Biochemist: The target is a putative pterin-4-alpha-carbinolamine dehydratase from Bacteroidota: MKPVLTDSELHLAIPTLKAWKIENDHLVKHFRFDDFSEAFAFMSRVALLSEKLNHHAHWLAVYNKVSLSLQTHEAGGITEKDLEFARMVDDFAD

The starting minibinder is: MAKPLFDDDDDADALIDAAARILGKAKTPEEWAEHFRQFSELLRRLLAEAPAGDARRRRQLRVLLRIFDDGLAALEAGGDPFQFDSRRYAS

How does it sit?

Structural biologist: Its helices cover the target helix running from F36 to K52, with binder D13 and D17 forming salt bridges to target R45. Binder F82, F84 and S86 make backbone hydrogen bonds to target Y63, A61 and W59, along a strand edge. All structures and binding effects here are computed rather than measured, and may be mistaken.

Biochemist: What's the verdict on L5V+D8L+D13R+L64K?

Structural biologist: Unfavourable, with much weaker predicted binding and no reliable placement. The aspartates paired with target K52 and R45, and both leucines touched target L48. Arginine may repel R45 and lysine may suit that greasy patch poorly, but neither is tested alone.

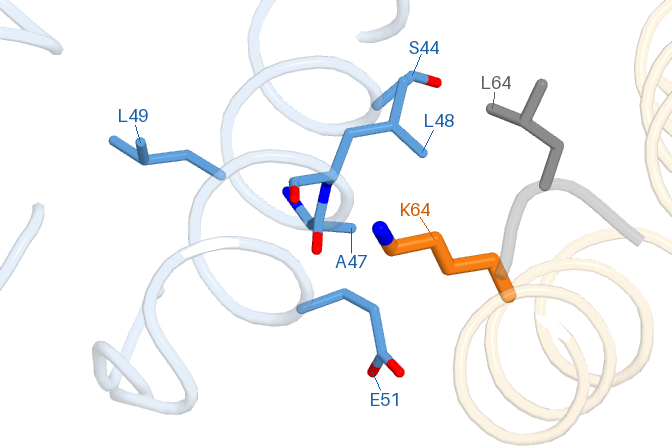
L64K overlaid on the parent's pose near target A47, L48 and E51, with the old side chain gray, the new one orange and target residues blue. Throughout, dashed lines are the polar contacts of just the one model drawn; the discussion ignores those that don't recur across predictions.

Biochemist: In what direction, if any, would I16N+L23E+L64T+S86E move binding?

Structural biologist: Downward, by prediction, and the pose is uncertain. Binder I16, L23 and L64 covered target A41, F40 and L48 respectively, while S86 bonded to target W59. More polar side chains plausibly weaken that hydrophobic cover.

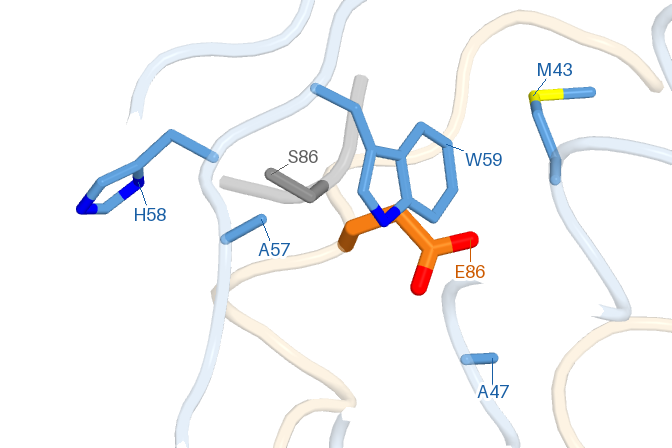
S86E overlaid on the parent's pose near target A57, H58 and W59.

Biochemist: Quick check on V63H: gain, loss, or wash?

Structural biologist: A large predicted loss. The valine nestles among target A47, L48 and E51. No dependable pose emerges with histidine, so I infer that its larger, polar ring fits badly there.

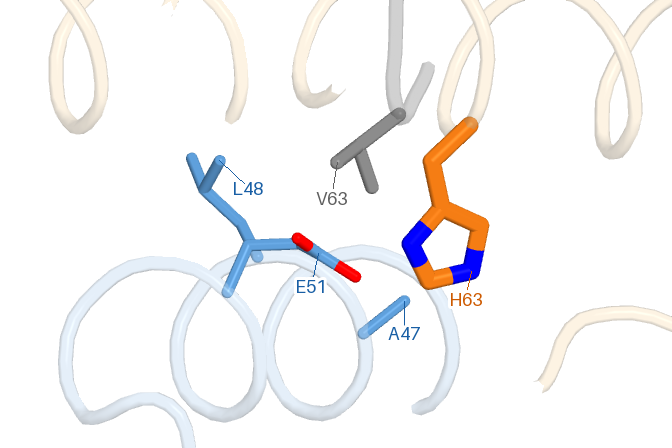
V63H beside target A47, L48 and E51.

Biochemist: Does L23Q+G24Y+W32F+F84E bind less or more avidly than the parent sequence?

Structural biologist: Far less avidly, as modelled, with no settled placement. Binder L23, W32 and F84 together covered target F36 and F40, and G24 grazed target S37. Putting a charge at 84, which also met target M43 and W59, is one plausible cost.

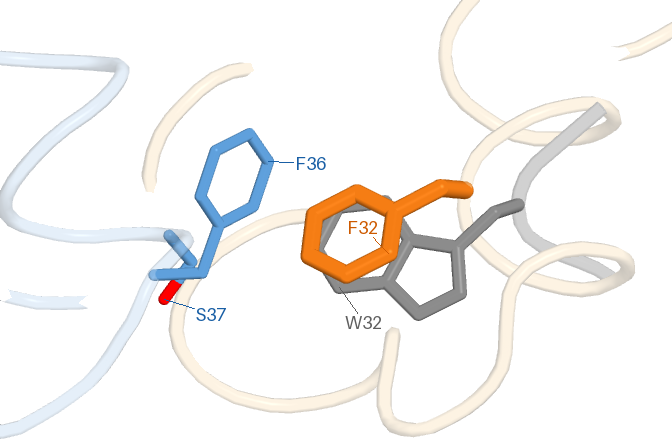
W32F overlaid on the parent's pose near target F36 and S37.

Biochemist: Any binding penalty from D85Q?

Structural biologist: Yes, a predicted penalty. The aspartate rests against target L60, and the glutamine variant cannot be placed with confidence. That contact doesn't explain the loss.

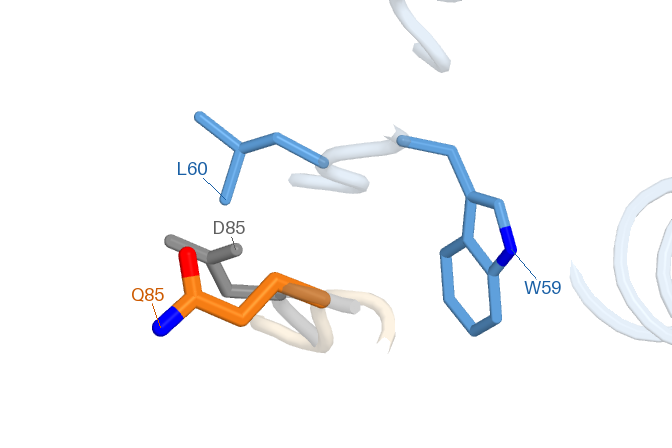
D85Q beside target W59 and L60.

Biochemist: How would I16V+A20E change the interaction?

Structural biologist: It is expected to strengthen it, so this becomes the parent sequence. Valine keeps isoleucine's contacts with target A41, S44 and R45. Where alanine only brushed target S37 and A41, glutamate lies against both and reaches target E38. The added contact may outweigh the nearby like charge, though either mutation could be responsible.

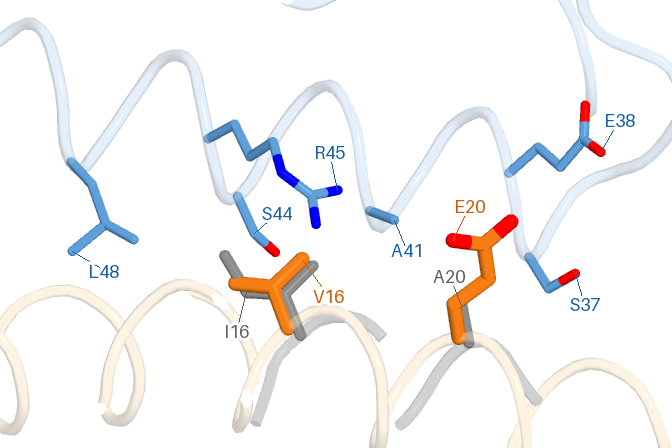
I16V+A20E with target S37, E38, A41, S44 and R45.

Biochemist: What's the verdict on A2N+K3R+E20D+F82M?

Structural biologist: Strongly unfavourable in the prediction, leaving the pose unresolved. Binder A2 and K3 lay near target D91. Aspartate shortens the reach of position 20, and methionine removes a ring from between target F36 and Y63; either could hurt.

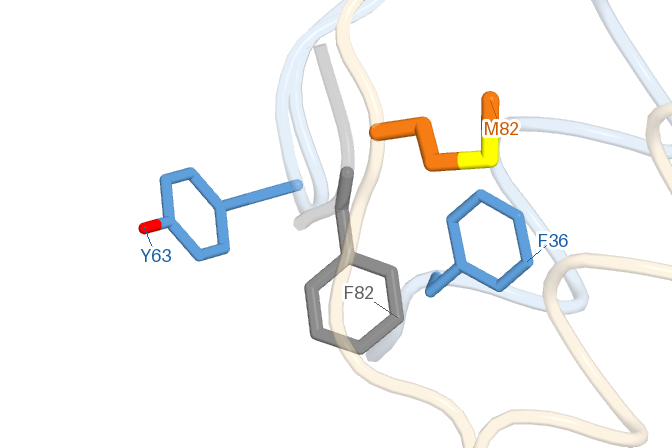
F82M beside target F36 and Y63.

Biochemist: Which way, if any, would V16L+L23F+F68R+R87P move binding?

Structural biologist: Sharply downward, as computed, without a trustworthy pose. The side chains at 16 and 23 grow against the target helix, arginine brings charge beside target F40, and proline removes the side chain that reached target H58. Their effects can't be separated.

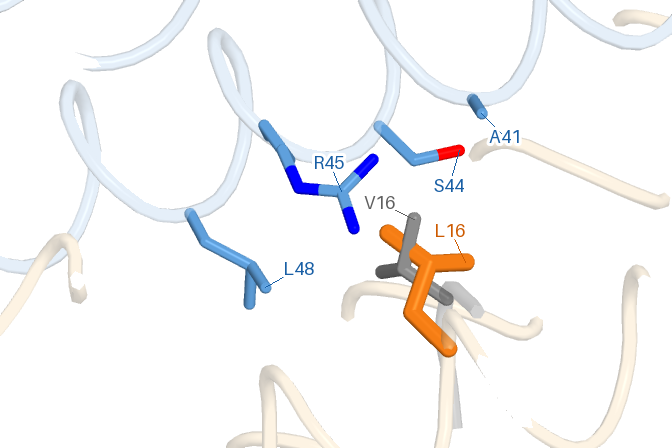
V16L among target A41, S44, R45 and L48.

Biochemist: And S86P: gain, loss, or wash?

Structural biologist: A large modelled loss, with no clear placement. The serine hydrogen-bonds to the backbone of target W59. Proline has neither a backbone NH nor a hydroxyl, so it probably disrupts that pairing.

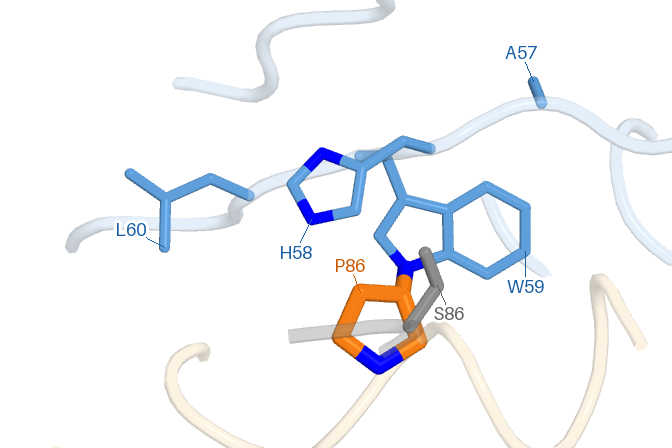
S86P beside target A57, H58, W59 and L60.

Biochemist: Would W32M+F68H+D85I+R87P bind less or more avidly?

Structural biologist: Much less avidly, by prediction, and its position is unclear. Binder W32 and F68 touched target F36 and F40 respectively. In the parent, D85 and R87 both hydrogen-bond to target H58, and losing those bonds may contribute.

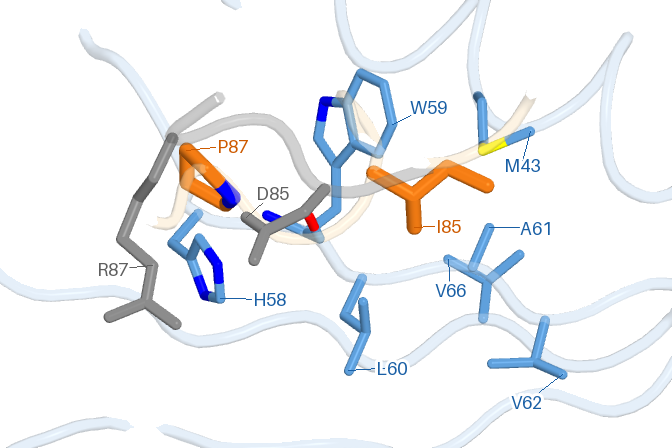
D85I+R87P overlaid on the parent's pose near target H58, W59 and L60.

Biochemist: Any penalty from M1K+A2L+I67L+F82W?

Structural biologist: None; it's a predicted bonus, and all four carry forward. Binder positions 1 and 2 formerly just grazed target D91. Now K1's backbone bonds to target E38, L2 settles against target A41, F42, R45 and A93, and K3's backbone bonds to target R45 and F92. Binder L67 keeps target F40 and W59 while trading A47 for S44, and W82 retains the contact with target F36 and the backbone bond to Y63. The anchored N-terminus is an attractive explanation, but it isn't isolated.

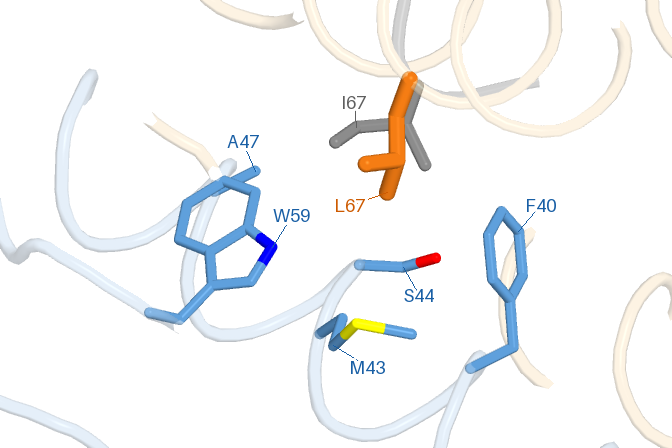
I67L among target F40, M43, S44, A47 and W59.

Biochemist: How would L23S+W32F+S86V+R87F affect the interaction?

Structural biologist: It is predicted to weaken it greatly, and no convincing pose remains. Smaller side chains at 23 and 32 probably cover target F40, F36 and Y63 less well, while valine and phenylalanine offer no side-chain hydrogen bonds to target W59 and H58.

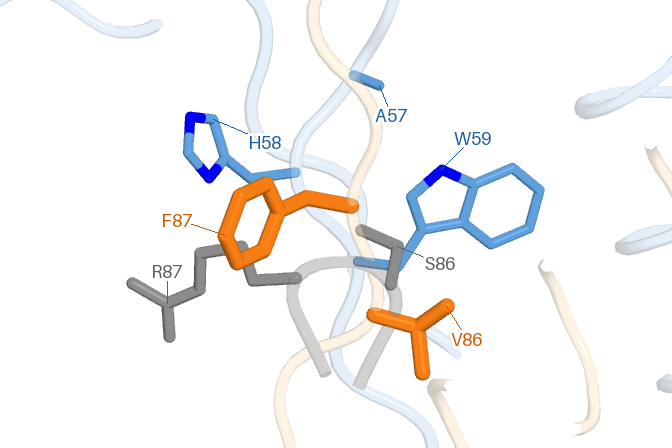
S86V+R87F beside target A57, H58 and W59.

Biochemist: What's the verdict on F68H alone?

Structural biologist: Favourable: predicted binding improves, and it joins the parent sequence. Histidine touches target F40 as phenylalanine did. Binder L23 gains target F36 and L67 gains target M43, while E20 leaves the like-charged target E38 and L2 loses target R45. Perhaps the smaller ring lets the helices settle better. The earlier loss with this mutation in a group was a poor guide to its effect here.

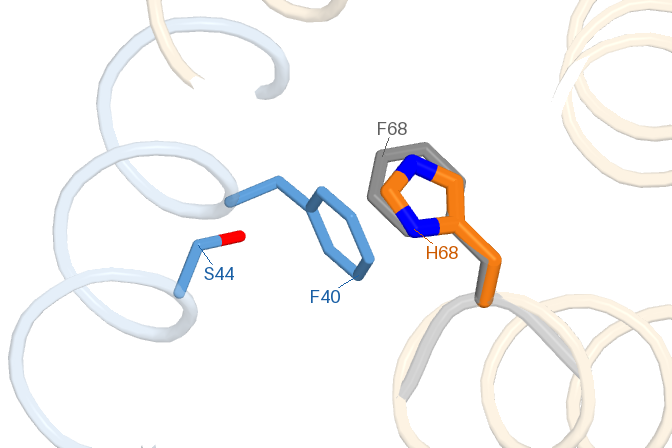
F68H beside target F40 and S44.

Biochemist: In what direction would S86P move binding on this parent?

Structural biologist: Far downward, as modelled. Proline lies along target H56 through W59 but loses serine's hydrogen bonds to W59. Binder W82 also switches its backbone bond from target Y63 to A61, suggesting that the strand pairing slips.

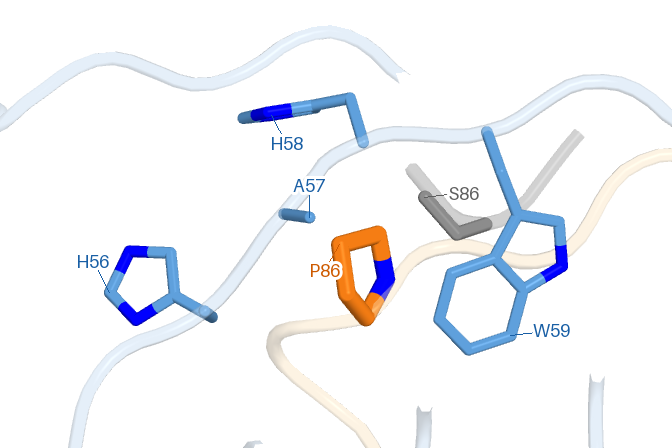
S86P near target H56, A57, H58 and W59, with the old binder overlaid on the new pose.

Biochemist: F84I+S86P: gain, loss, or wash?

Structural biologist: A heavy predicted loss, with the pose undetermined. Binder F84 touched target W59 and paired with the backbone of A61. Proline alone is already damaging, so isoleucine's share is unknown.

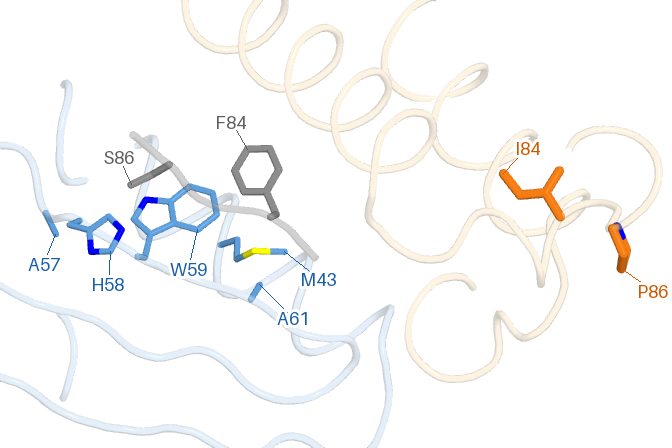
F84I+S86P overlaid on the parent's pose near target M43, H58, W59 and A61.

Biochemist: Does A12G+Q83K bind less or more avidly than the parent sequence?

Structural biologist: Less avidly, by prediction. Glycine gives up most of alanine's contact with target L48 and may loosen the binder helix. Lysine keeps glutamine's contact with target V62. Elsewhere, binder L67 and W82 lose target M43, which a new bond from S86 to target A57 apparently doesn't offset.

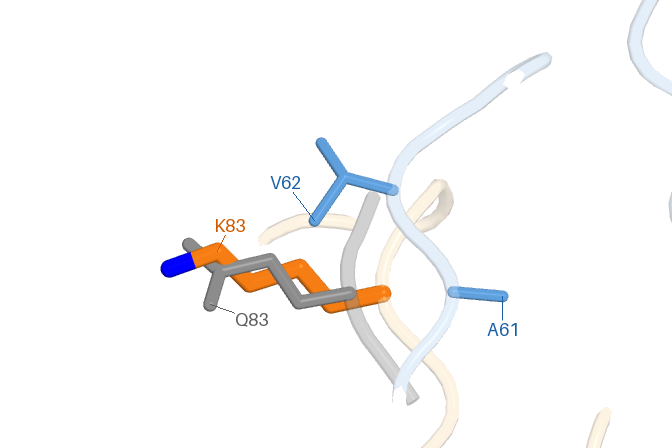
Q83K beside target A61 and V62.

Biochemist: Any binding penalty from D13E+D17E+E20A+H68F?

Structural biologist: Yes, a large computed penalty. Both salt bridges to target R45 disappear although the charges are kept, suggesting that side-chain length matters. Alanine at 20 only skims target A41, and phenylalanine at 68 still meets target F40. These reversions may share the blame.

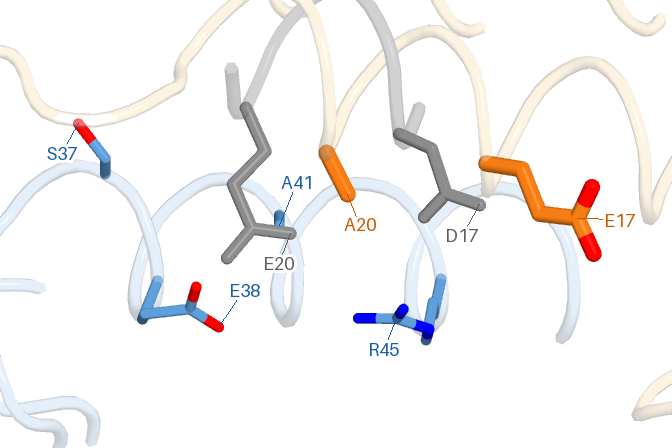
E20A+D17E with target S37, E38, A41 and R45.

Biochemist: How would W32M+S86P change the interaction?

Structural biologist: It is expected to weaken it substantially. Methionine keeps target F36 but loses Y63. Proline again forfeits the hydrogen bonds to target W59, and binder W82 loses its bond to target Y63, so disrupted backbone pairing is the likely common thread.

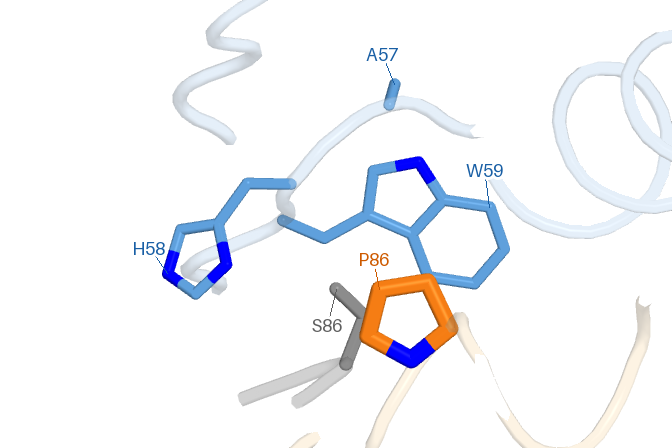
S86P beside target A57, H58 and W59.

Biochemist: Which design comes out best overall?

Structural biologist: The one carrying M1K+A2L+I16V+A20E+I67L+F68H+F82W, predicted to bind far better than the start, with a confidently modelled interface: KLKPLFDDDDDADALVDAAERILGKAKTPEEWAEHFRQFSELLRRLLAEAPAGDARRRRQLRVLLRLHDDGLAALEAGGDPWQFDSRRYAS

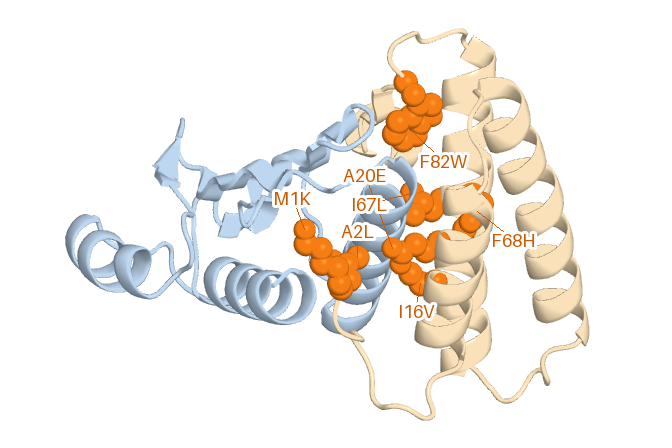
The final complex, with the target pale blue, the binder pale orange and side chains that differ from the start as orange spheres.

Biochemist: So what does this target want from a binder?

Structural biologist: The predictions favor close, mostly hydrophobic cover over target F36, F40 and L48: leucines at binder 5, 23, 64 and 67, aromatics at 32, 36 and 82, and compact residues at 12, 16 and 63. They also favor histidine at binder 68, aspartates at 13 and 17 facing target R45, glutamate at 20, and a leucine at 2 against target F42. Along the target's strand edge, they favor intact backbone pairing through binder 82, 84 and 86, with D85 and R87 bonding to target H58.

Single mutations give the clearest advice: keep histidine at 68, and avoid proline at 86, histidine at 63 and glutamine at 85. The other preferences rest on contacts and grouped mutations, as does the caution against putting charges on the hydrophobic face or lengthening the aspartates that meet target R45.